# Nanobody variants against an RGS domain-containing protein from Myrmicinae

Target, the RGS domain-containing protein: MSLSNQMFKCDCIKTNNLTKDELNRITDDVNKALIDSKGNELFESYLSQFKFLDGLVSLRLYNTCSEILNEKQNRSSQSNLSEEALESLITKVKMIKKTIEEEDITAIDFHIMSDLNKALEAKNKEKLLGVLERIKEECQNSLRDLHQNFRCYVLKK

Starting nanobody (residues numbered sequentially along each chain): QVQLVESGGGLVQAGGSLKVSCAASGRSIRVYDMAWFRQAPGKEREFVSGITYKGSTEYADSVKGRFTISRDNTKNTVSLQMDSLKPEDTAVYYCAAVALPPDSLSSPDEYDYWGQGTQVTVSS

In silico complex, binder last:
């Protein structure tokens, strides 16, 4: 028997500590699944188990954008960041740009990339965060079909 | 394709410190899990340390407290700071990467991309 068969015998998606009502709630739609930390972990496990590499890359990019947005929004009561905080944000957005280009993430079209470049040139907090929101939303949208398959898989268990 | 190149190896006295680095090219490591393995002459390749894309770390028991793995997604590098070096740390150190999260960071069979290695020699 091949090693690949043994790799796929184990169900790595652990739902034993969750009720069907909880599974329904956290998998109800892709947005709720991604916002809930348990739903996000289960979905990543599903994408990994079934080797949906493009989906996994999109999910990881979604999570990265979400972390940056949560960090900066928690401090966003001021219209101006400190110079250090703004440079940190610019650096993180440059890393996001590099990831999109190198992983060839097709959900992120050239219009979004043009706006991202303009936001970097302007060094503008609101424009940078706005483009990150759009990138996060496009990653989420690209995961919609895989998430429906994931929900069916998890609820039939 | 990810290309991985290790650097920073060399000869160091026991008790000393050394930092090895792994430069990645071709793809961003931001979404990859990364690890260091080592292989001494006549021995099997063994896990040293790993780091997930989110920054969570794992260490072999033999190096805990002495070695520190880190990643710099801006430079597309993974580094291993090695302190309190012992002669038994002498080995070729290999950088490894994988796009799919491994069940265990310590399993070499989980990694798709490997560097050529860098020699670390610790004199007594």
């Amino acid at each position: 028997m091949s090693l690949s068969n043994q790799m796929f015998k184990c169900d790595c998606i652990k739902t034993n500590n969750l009720t069907k009502d909880e599974l329904n709630r956290i998998t109800d739609d892709v947005n709720k699944a991604l916002i809930d930390s348990k739903g996000n972990e289960l979905f990543e496990s599903y994408l990994s188990q079934f080797k949906f590499l493009d989906g996994l890359v999109s999910l990881r990019l979604y999570n990265t954008c979400s972390e940056i947005l949560n960090e900066k929004q928690n401090r966003s009561s001021q219209s101006n960041l400190s110079e250090e905080a703004l440079e940190s944000l610019i650096t993180k957005v440059k890393m996001i740009k590099k990831t999109i280009e190198e992983e060839d993430i097709t959900a992120i079209d050239f219009h979004i990339m043009s706006d991202l470049n303009k936001a970097l040139e302007a060094k503008n907090k609101e424009k940078l965060l706005g483009v990150l929101e759009r990138i996060k939303e496009e990653c989420q949208n690209s995961l919609r079909d895989l998430h429906q398959n994931f929900r069916c898989y998890v609820l039939k268990k | 394709q990810v290309q991985l190149v290790e650097s920073g190896g060399g000869l160091v006295q026991a008790g000393g410190s050394l930092k090895v680095s792994c430069a990645a090219s071709g793809r961003s490591i931001r979404v990859y899990d990364m690890a260091w393995f080592r292989q001494a002459p006549g021995k099997e390749r063994e896990f040293v340390s790993g780091i997930t894309y989110k920054g969570s770390t794992e260490y072999a028991d033999s190096v805990k407290g002495r070695f520190t793995i880190s990643r710099d997604n801006t430079k597309n590098t993974v580094s291993l700071q090695m302190d309190s070096l012992k002669p038994e740390d002498t080995a070729v150190y290999y950088c490894a990467a994988v796009a799919l999260p491994p069940d265990s960071l310590s399993s070499p069979d989980e990694y798709d991309y490997w560097g050529q290695g860098t020699q670390v020699t610790v004199s007594s």

All structures and binding outcomes here were computed, not measured.

## The CDR1 and CDR2 contacts

The first variant put threonine in place of the binder's Ser28 and isoleucine in place of Arg30. Ser28 had hydrogen-bonded to target Thr99 and Glu102, while Arg30 lay against target Thr64 and Met95. With both mutations, the target was predicted to find the binder a tighter partner, and this variant became the incumbent. Thr28 kept the hydrogen bonds and reached target Lys98, and Ile30 added target Thr99 to the arginine's contacts. Branched side chains probably suited this partly nonpolar patch, though neither mutation was tested alone.

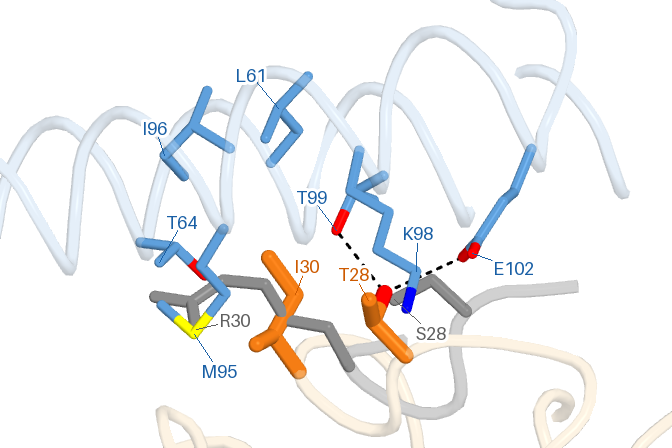
Thr28 and Ile30 near target Thr64, Met95, Lys98, Thr99 and Glu102, with old side chains gray, new ones orange and target residues blue. Only one of the repeated predictions is pictured each time, with dashes for its possible hydrogen bonds; the description keeps to bonds found in a majority of the models.

Next came serine in place of Thr28, which touched target Lys98, Thr99 and Glu102, and arginine in place of Lys54, which rested on target Asn63. With these in place, the modelled binder underperformed the incumbent by a wide margin. Arg54 formed a salt bridge with target Glu67, but Ser28 lost Lys98 and the side-chain hydrogen bond to Glu102. Threonine's methyl group may have helped to seat the loop.

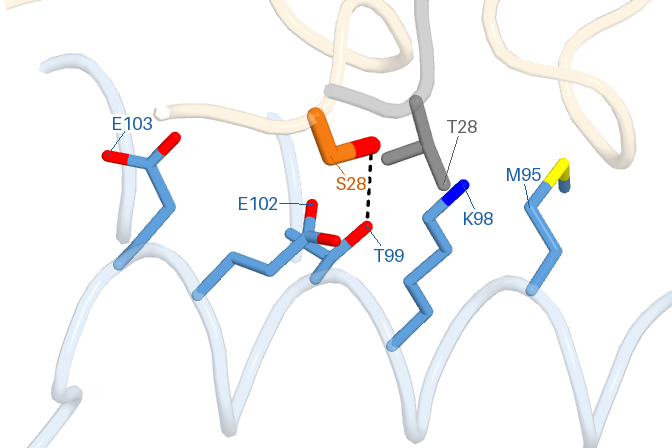
Serine in place of Thr28, near target Lys98, Thr99 and Glu102.

Arginine in place of Lys54, beside target Asn63, was then combined with serine in place of Asp103 and tryptophan in place of Leu105, both CDR3 positions without steady target contact. My read of the prediction was a probable gain in affinity, and all three were carried forward. Arg54 kept Asn63 and bridged to target Glu67, while Ser103 and Trp105 stayed clear of the target. Any of the three could have contributed. Arginine's presence here made the serine at 28 the likelier cause of the previous loss.

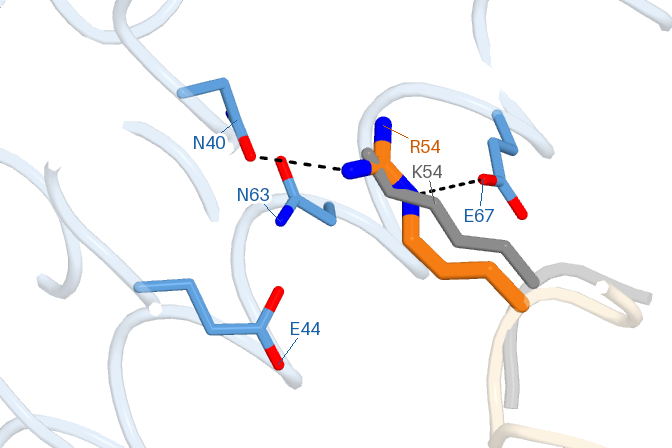
Arginine in place of Lys54, near target Asn63 and Glu67.

The following variant had aspartate in place of Val31 and glutamine in place of Tyr53. Val31 had touched target Arg60, Thr99 and Glu103, and Tyr53 lay against target Arg60 while hydrogen-bonding to Asn63. As long as this pair was included, the binder was expected to fall far short of the incumbent. It could not be placed reliably on the target. A carboxylate near target Glu103 or the loss of the aromatic ring might have been responsible.

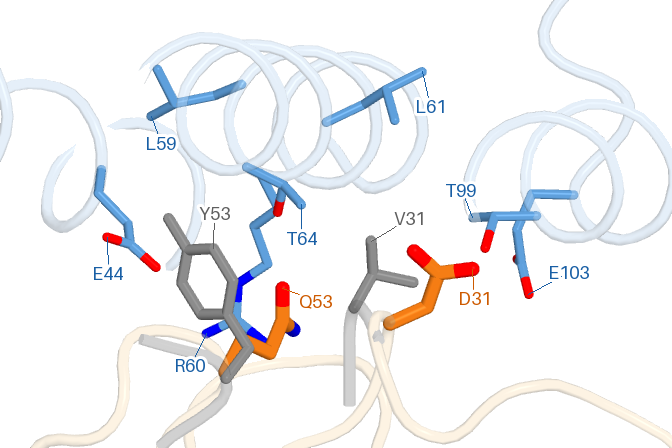
Asp31 and Gln53 laid onto the earlier design's pose, near target Arg60, Thr99 and Glu103.

## CDR3 and the neighboring loops

Leucine was tried alone in place of Ala99, which only grazed target Leu56 and Arg60. All told, the leucine variant was computed to bind more strongly, and it became the incumbent. Leu99 reached target Val57, so the longer aliphatic side chain probably covered a hydrophobic spot that alanine had left open.

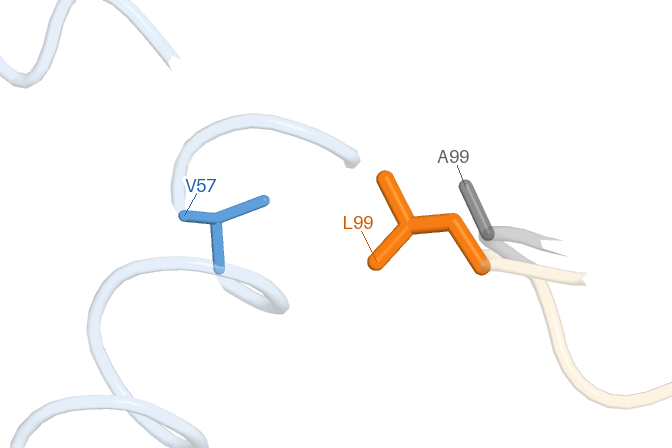
Leucine in place of Ala99, beside target Val57.

Tryptophan in place of Leu99, the contact to target Val57, came with tyrosine in place of Glu110, which brushed target Lys9. By prediction, this mutant should have bound much less avidly than the incumbent. Trp99 still touched Val57, and Tyr110 found no steady partner. The contacts did not explain so large a drop, although the indole may have been too bulky.

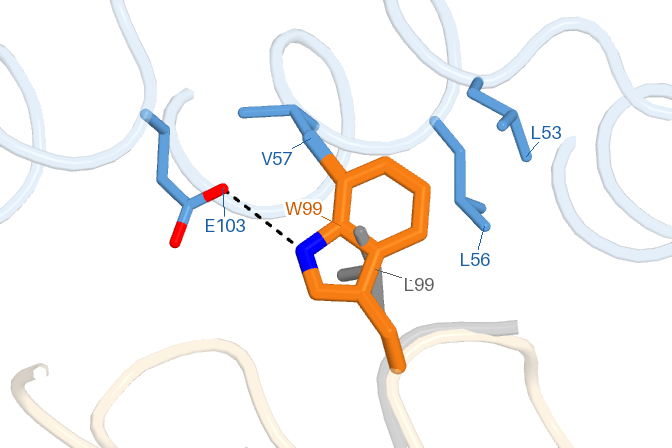
Tryptophan in place of Leu99, near target Leu53, Leu56 and Val57.

Methionine then went in place of Tyr53, and alanine in place of Ser103, which lay off the interface. Tyr53 had hydrogen-bonded to target Glu44 and Asn63 and rested on Arg60. With these engineered in, the target was predicted to find the binder a far looser partner. No dependable binding arrangement emerged. Methionine offered neither a ring to lay against arginine nor a hydroxyl for hydrogen bonding, making it the likelier cause.

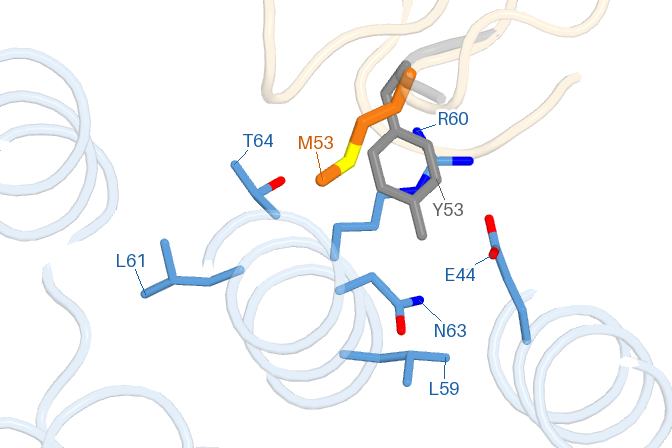
Methionine in place of Tyr53, laid onto the earlier design's pose near target Glu44, Arg60 and Asn63.

## Charged and polar contacts

One variant combined leucine in place of Arg27, lysine in place of Thr28 and alanine in place of Ser107. Arg27 had formed a salt bridge with target Glu103, Thr28 hydrogen-bonded to target Thr99 and Glu102, and Ser107 had no steady contact. With the three in place, the binder underperformed the incumbent in the model. Leu27 hardly reached the glutamates, and Lys28 traded threonine's hydrogen bonds for a backbone bond to Glu103. Moving the positive charge along by one residue apparently did not replace what was lost.

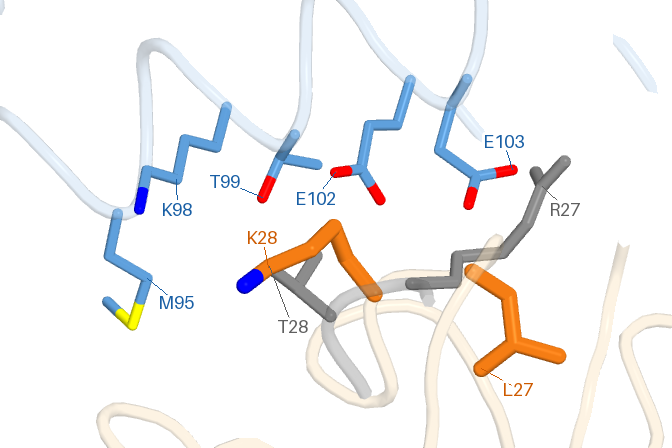
Leu27 and Lys28 near target Lys98, Thr99, Glu102 and Glu103.

Serine was tested alone in place of Arg54, which touched target Asn63 and bridged to Glu67. I read the prediction as probably no real difference in affinity, and the incumbent kept its arginine. Ser54 made no lasting target contact. The salt bridge therefore seemed to be worth little, as is common when water competes for both charges.

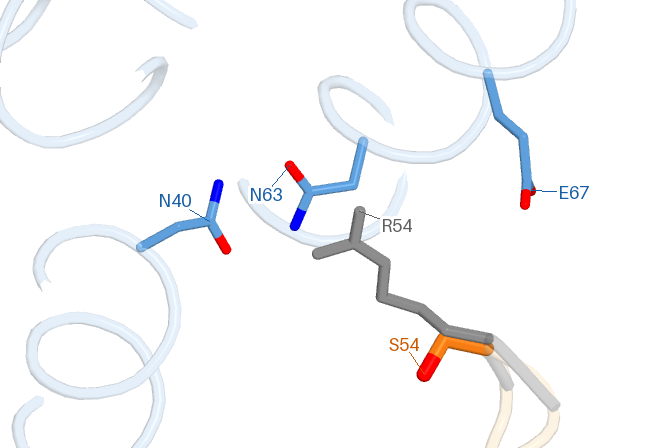
Serine in place of Arg54, near target Asn63 and Glu67.

Tyrosine in place of Asp33 changed the residue that formed a salt bridge with target Arg60. As long as this tyrosine was included, the binder was predicted to trail the incumbent badly. Tyr33 lay against Arg60 but could not balance its charge, and the binder's Thr28 lost a hydrogen bond to target Glu102. This single mutation suggested that the Arg60 bridge mattered far more than the Glu67 one, though added bulk may also have hurt.

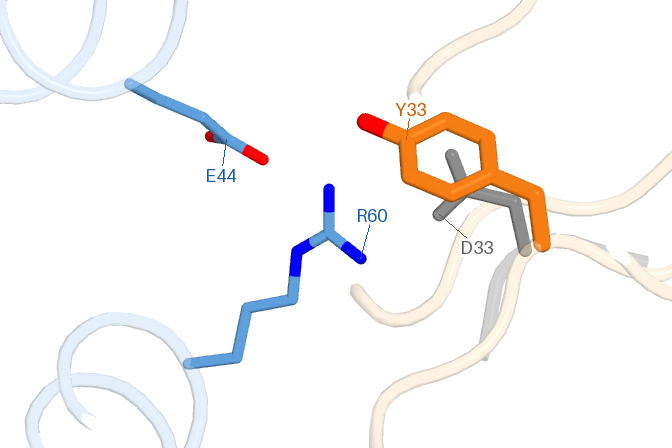
Tyrosine in place of Asp33, near target Glu44 and Arg60.

Glycine in place of Asp33 was next combined with lysine in place of Tyr53 and tyrosine in place of Ser107. Asp33 and Tyr53 had both engaged target Arg60, while Ser107 had no regular partner. All told, the variant was modelled as binding far more weakly. Its position on the target was too uncertain to assign contacts. Removing an acid and adding a base beside Arg60 plausibly turned attraction into repulsion.

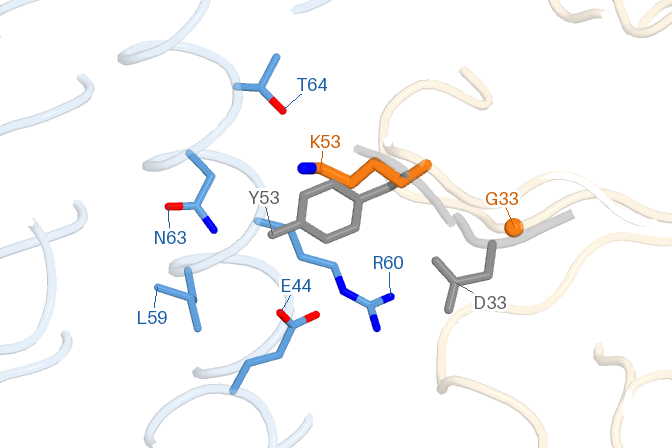
Lys53 and Gly33 near target Glu44, Arg60 and Asn63.

Asparagine in place of Thr28, which hydrogen-bonded to target Thr99 and Glu102, was paired with valine in place of Tyr32, which hydrogen-bonded to target Glu103. This mutant was expected to bind less avidly than the incumbent. Asn28 touched target Met95 and kept only the backbone bond to Glu102, while Val32 merely skimmed target Arg60. Losing either hydroxyl could have accounted for the decline.

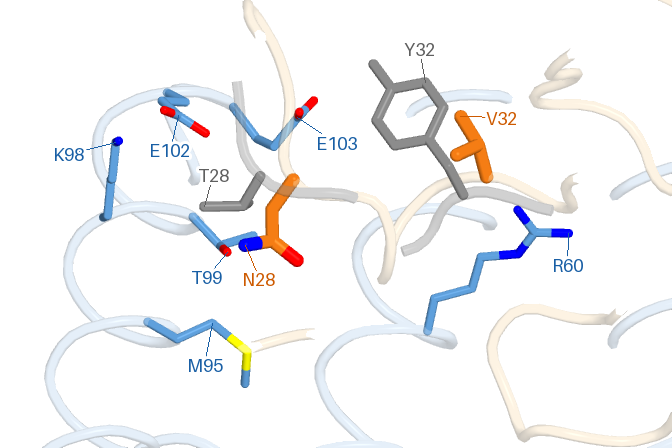
Asn28 and Val32 near target Arg60, Met95, Thr99, Glu102 and Glu103.

Tyrosine was then put in place of Arg54, the contact to target Asn63 and Glu67. With it engineered in, the target was computed to find the binder a looser partner. Tyr54 made no steady contact. Serine had given up the same interactions at no apparent cost, so the contacts did not explain this loss. The ring may have been harder to accommodate.

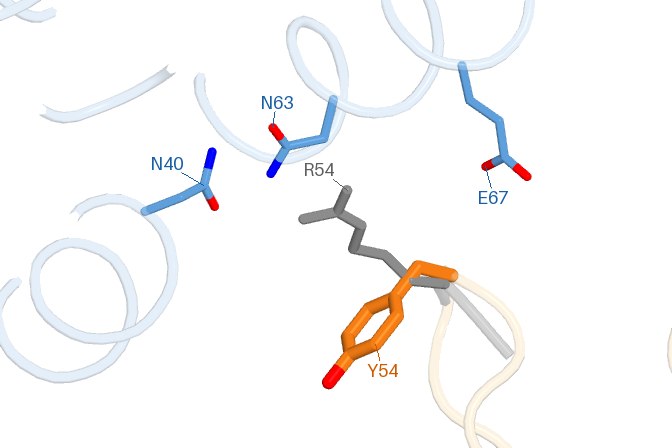
Tyrosine in place of Arg54, near target Asn40, Asn63 and Glu67.

## The CDR1 and CDR3 faces

The next variant carried proline in place of Val31 and arginine in place of Leu100. Val31 had touched target Arg60 and Thr99, and Leu100 lay against target Ser48, Lys51 and Leu53. With both in place, the binder outperformed the incumbent in the prediction and replaced it. Pro31 kept the backbone hydrogen bond to Arg60 and the contact with Thr99. Arg100 retained leucine's contacts and hydrogen-bonded to the backbone of Ser48, despite the nearby positive charge of Lys51. That bond, a stiffer CDR1, or both may have helped.

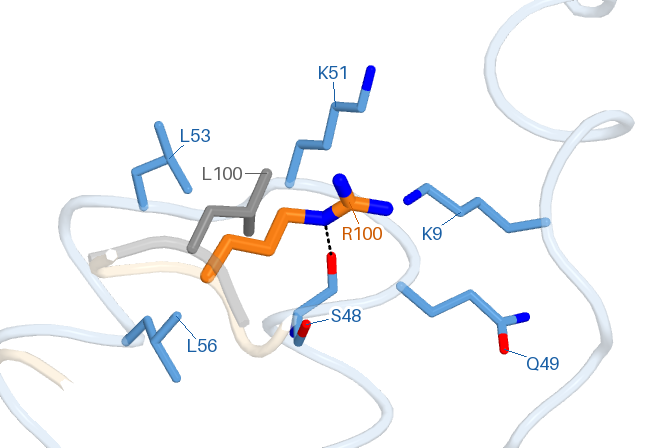
Arginine in place of Leu100, near target Ser48, Lys51 and Leu53.

Serine in place of Thr28 was joined by leucine in place of Arg100 and tyrosine in place of Pro101. Thr28 had touched target Met95 and Lys98, Arg100 bonded to target Ser48, and Pro101 rested on target Arg60. My read of the calculation was a probable large loss in affinity. Ser28 lost Met95 and Lys98, Leu100 lost Ser48, and Tyr101 left Arg60 for Ser48. The cause could not be isolated, but serine at 28 had again accompanied a steep drop.

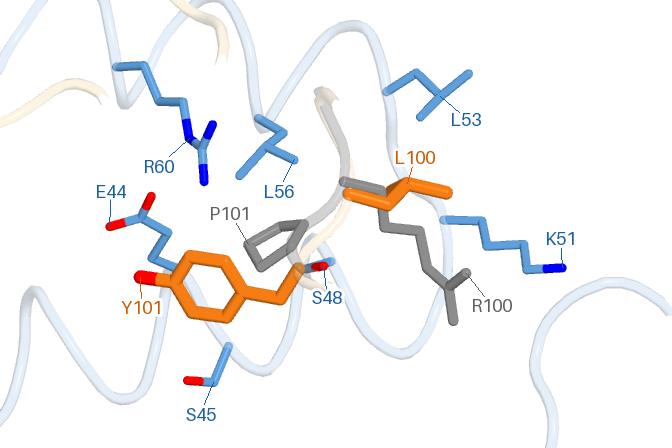
Leu100 and Tyr101 near target Ser48, Lys51, Leu53 and Arg60.

Another variant had serine in place of Ile30, which lay against target Thr64 and Met95, and lysine in place of Tyr32, which hydrogen-bonded to target Glu103. As long as these were included, the binder was predicted to lag far behind the incumbent. It shifted on the target, with Ser30 hydrogen-bonding to target Thr99 and Lys32 only just reaching target Arg60. Lost nonpolar contact and a positive charge near Arg60 were both plausible causes.

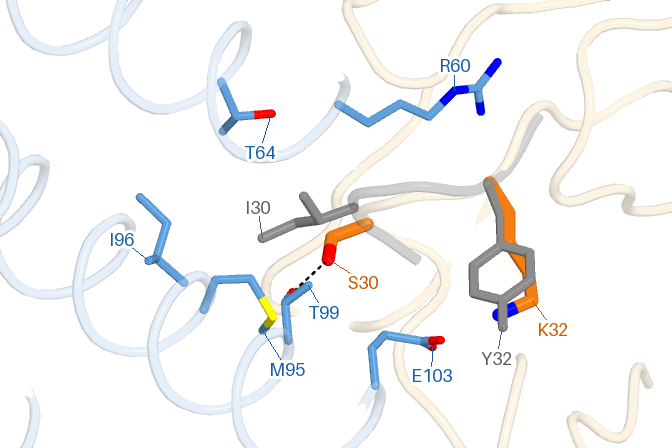
Ser30 and Lys32 near target Arg60, Thr64, Met95, Thr99 and Glu103.

## Contacts near the target glutamates

Tyrosine in place of Arg27 and phenylalanine in place of Thr28 came with lysine in place of Arg54. Arg27 had bridged to target Glu103, Thr28 bonded to target Thr99 and Glu102, and Arg54 now touched only target Asn63. All told, the variant was computed to bind much more weakly. The model settled on no trustworthy complex. Earlier designs had tolerated Lys54, so the two rings, replacing a charge and a small hydroxyl side chain, were the likelier cause.

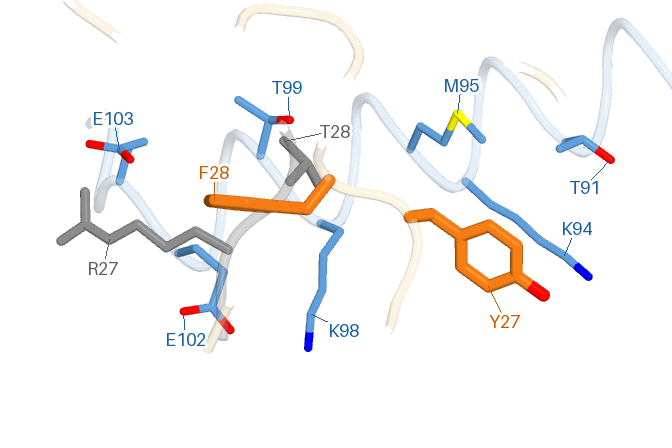
Phe28 and Tyr27 near target Met95, Lys98, Thr99, Glu102 and Glu103.

Tryptophan was tried alone in place of Tyr53, which lay against target Glu44, Arg60 and Asn63 and hydrogen-bonded to Glu44 and Asn63. By prediction, the tryptophan mutant should have bound far less avidly than the incumbent. Trp53 touched the same residues but lost the bond to Asn63, and the binder's Arg100 lost its bond to target Ser48. A new salt bridge from the binder's Arg54 to Glu44 did not compensate. The site apparently suited tyrosine's particular size and hydroxyl.

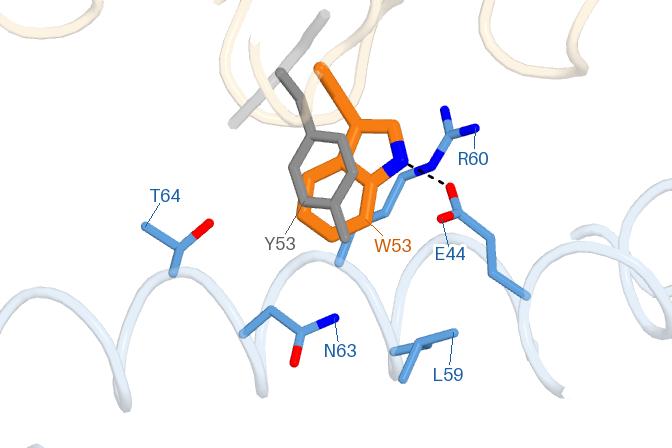
Tryptophan in place of Tyr53, near target Glu44, Arg60 and Asn63.

## The interface as a whole

The best design carried Thr28, Ile30, Pro31, Arg54, Leu99, Arg100, Ser103 and Trp105 as its mutations. It was predicted to bind far better than the starting nanobody, with a confidently modelled interface.

Its sequence: QVQLVESGGGLVQAGGSLKVSCAASGRTIIPYDMAWFRQAPGKEREFVSGITYRGSTEYADSVKGRFTISRDNTKNTVSLQMDSLKPEDTAVYYCAAVLRPPSSWSSPDEYDYWGQGTQVTVSS

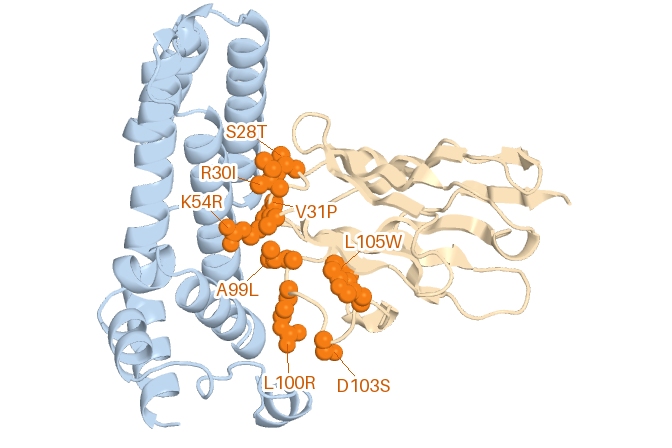
The final complex, with the target pale blue, the binder pale orange and side chains that differ from the start as orange spheres.

The predictions favored a binder built around target Arg60, with an acid at binder position 33 to pair with it and tyrosine at 53 to lie against it and hydrogen-bond to target Glu44 and Asn63. The binder's Pro31 and Pro101 also met Arg60. Along the target helix from Met95 to Glu103, the favored set was a positive Arg27, a small branched hydroxyl in Thr28, a nonpolar Ile30 and a hydrogen-bonding Tyr32, although this evidence came from combined mutations. In CDR3, the predictions favored a medium aliphatic side chain at 99 for target Val57 and, less certainly, arginine at 100 for the backbone of target Ser48. Binder position 54 accepted arginine or serine.

They argued against replacing the binder's Asp33 or Tyr53 and against tyrosine at 54. More tentatively, they disfavored large rings at 27, 28, 99 or 101, serine at 28, and new positive charge facing target Arg60.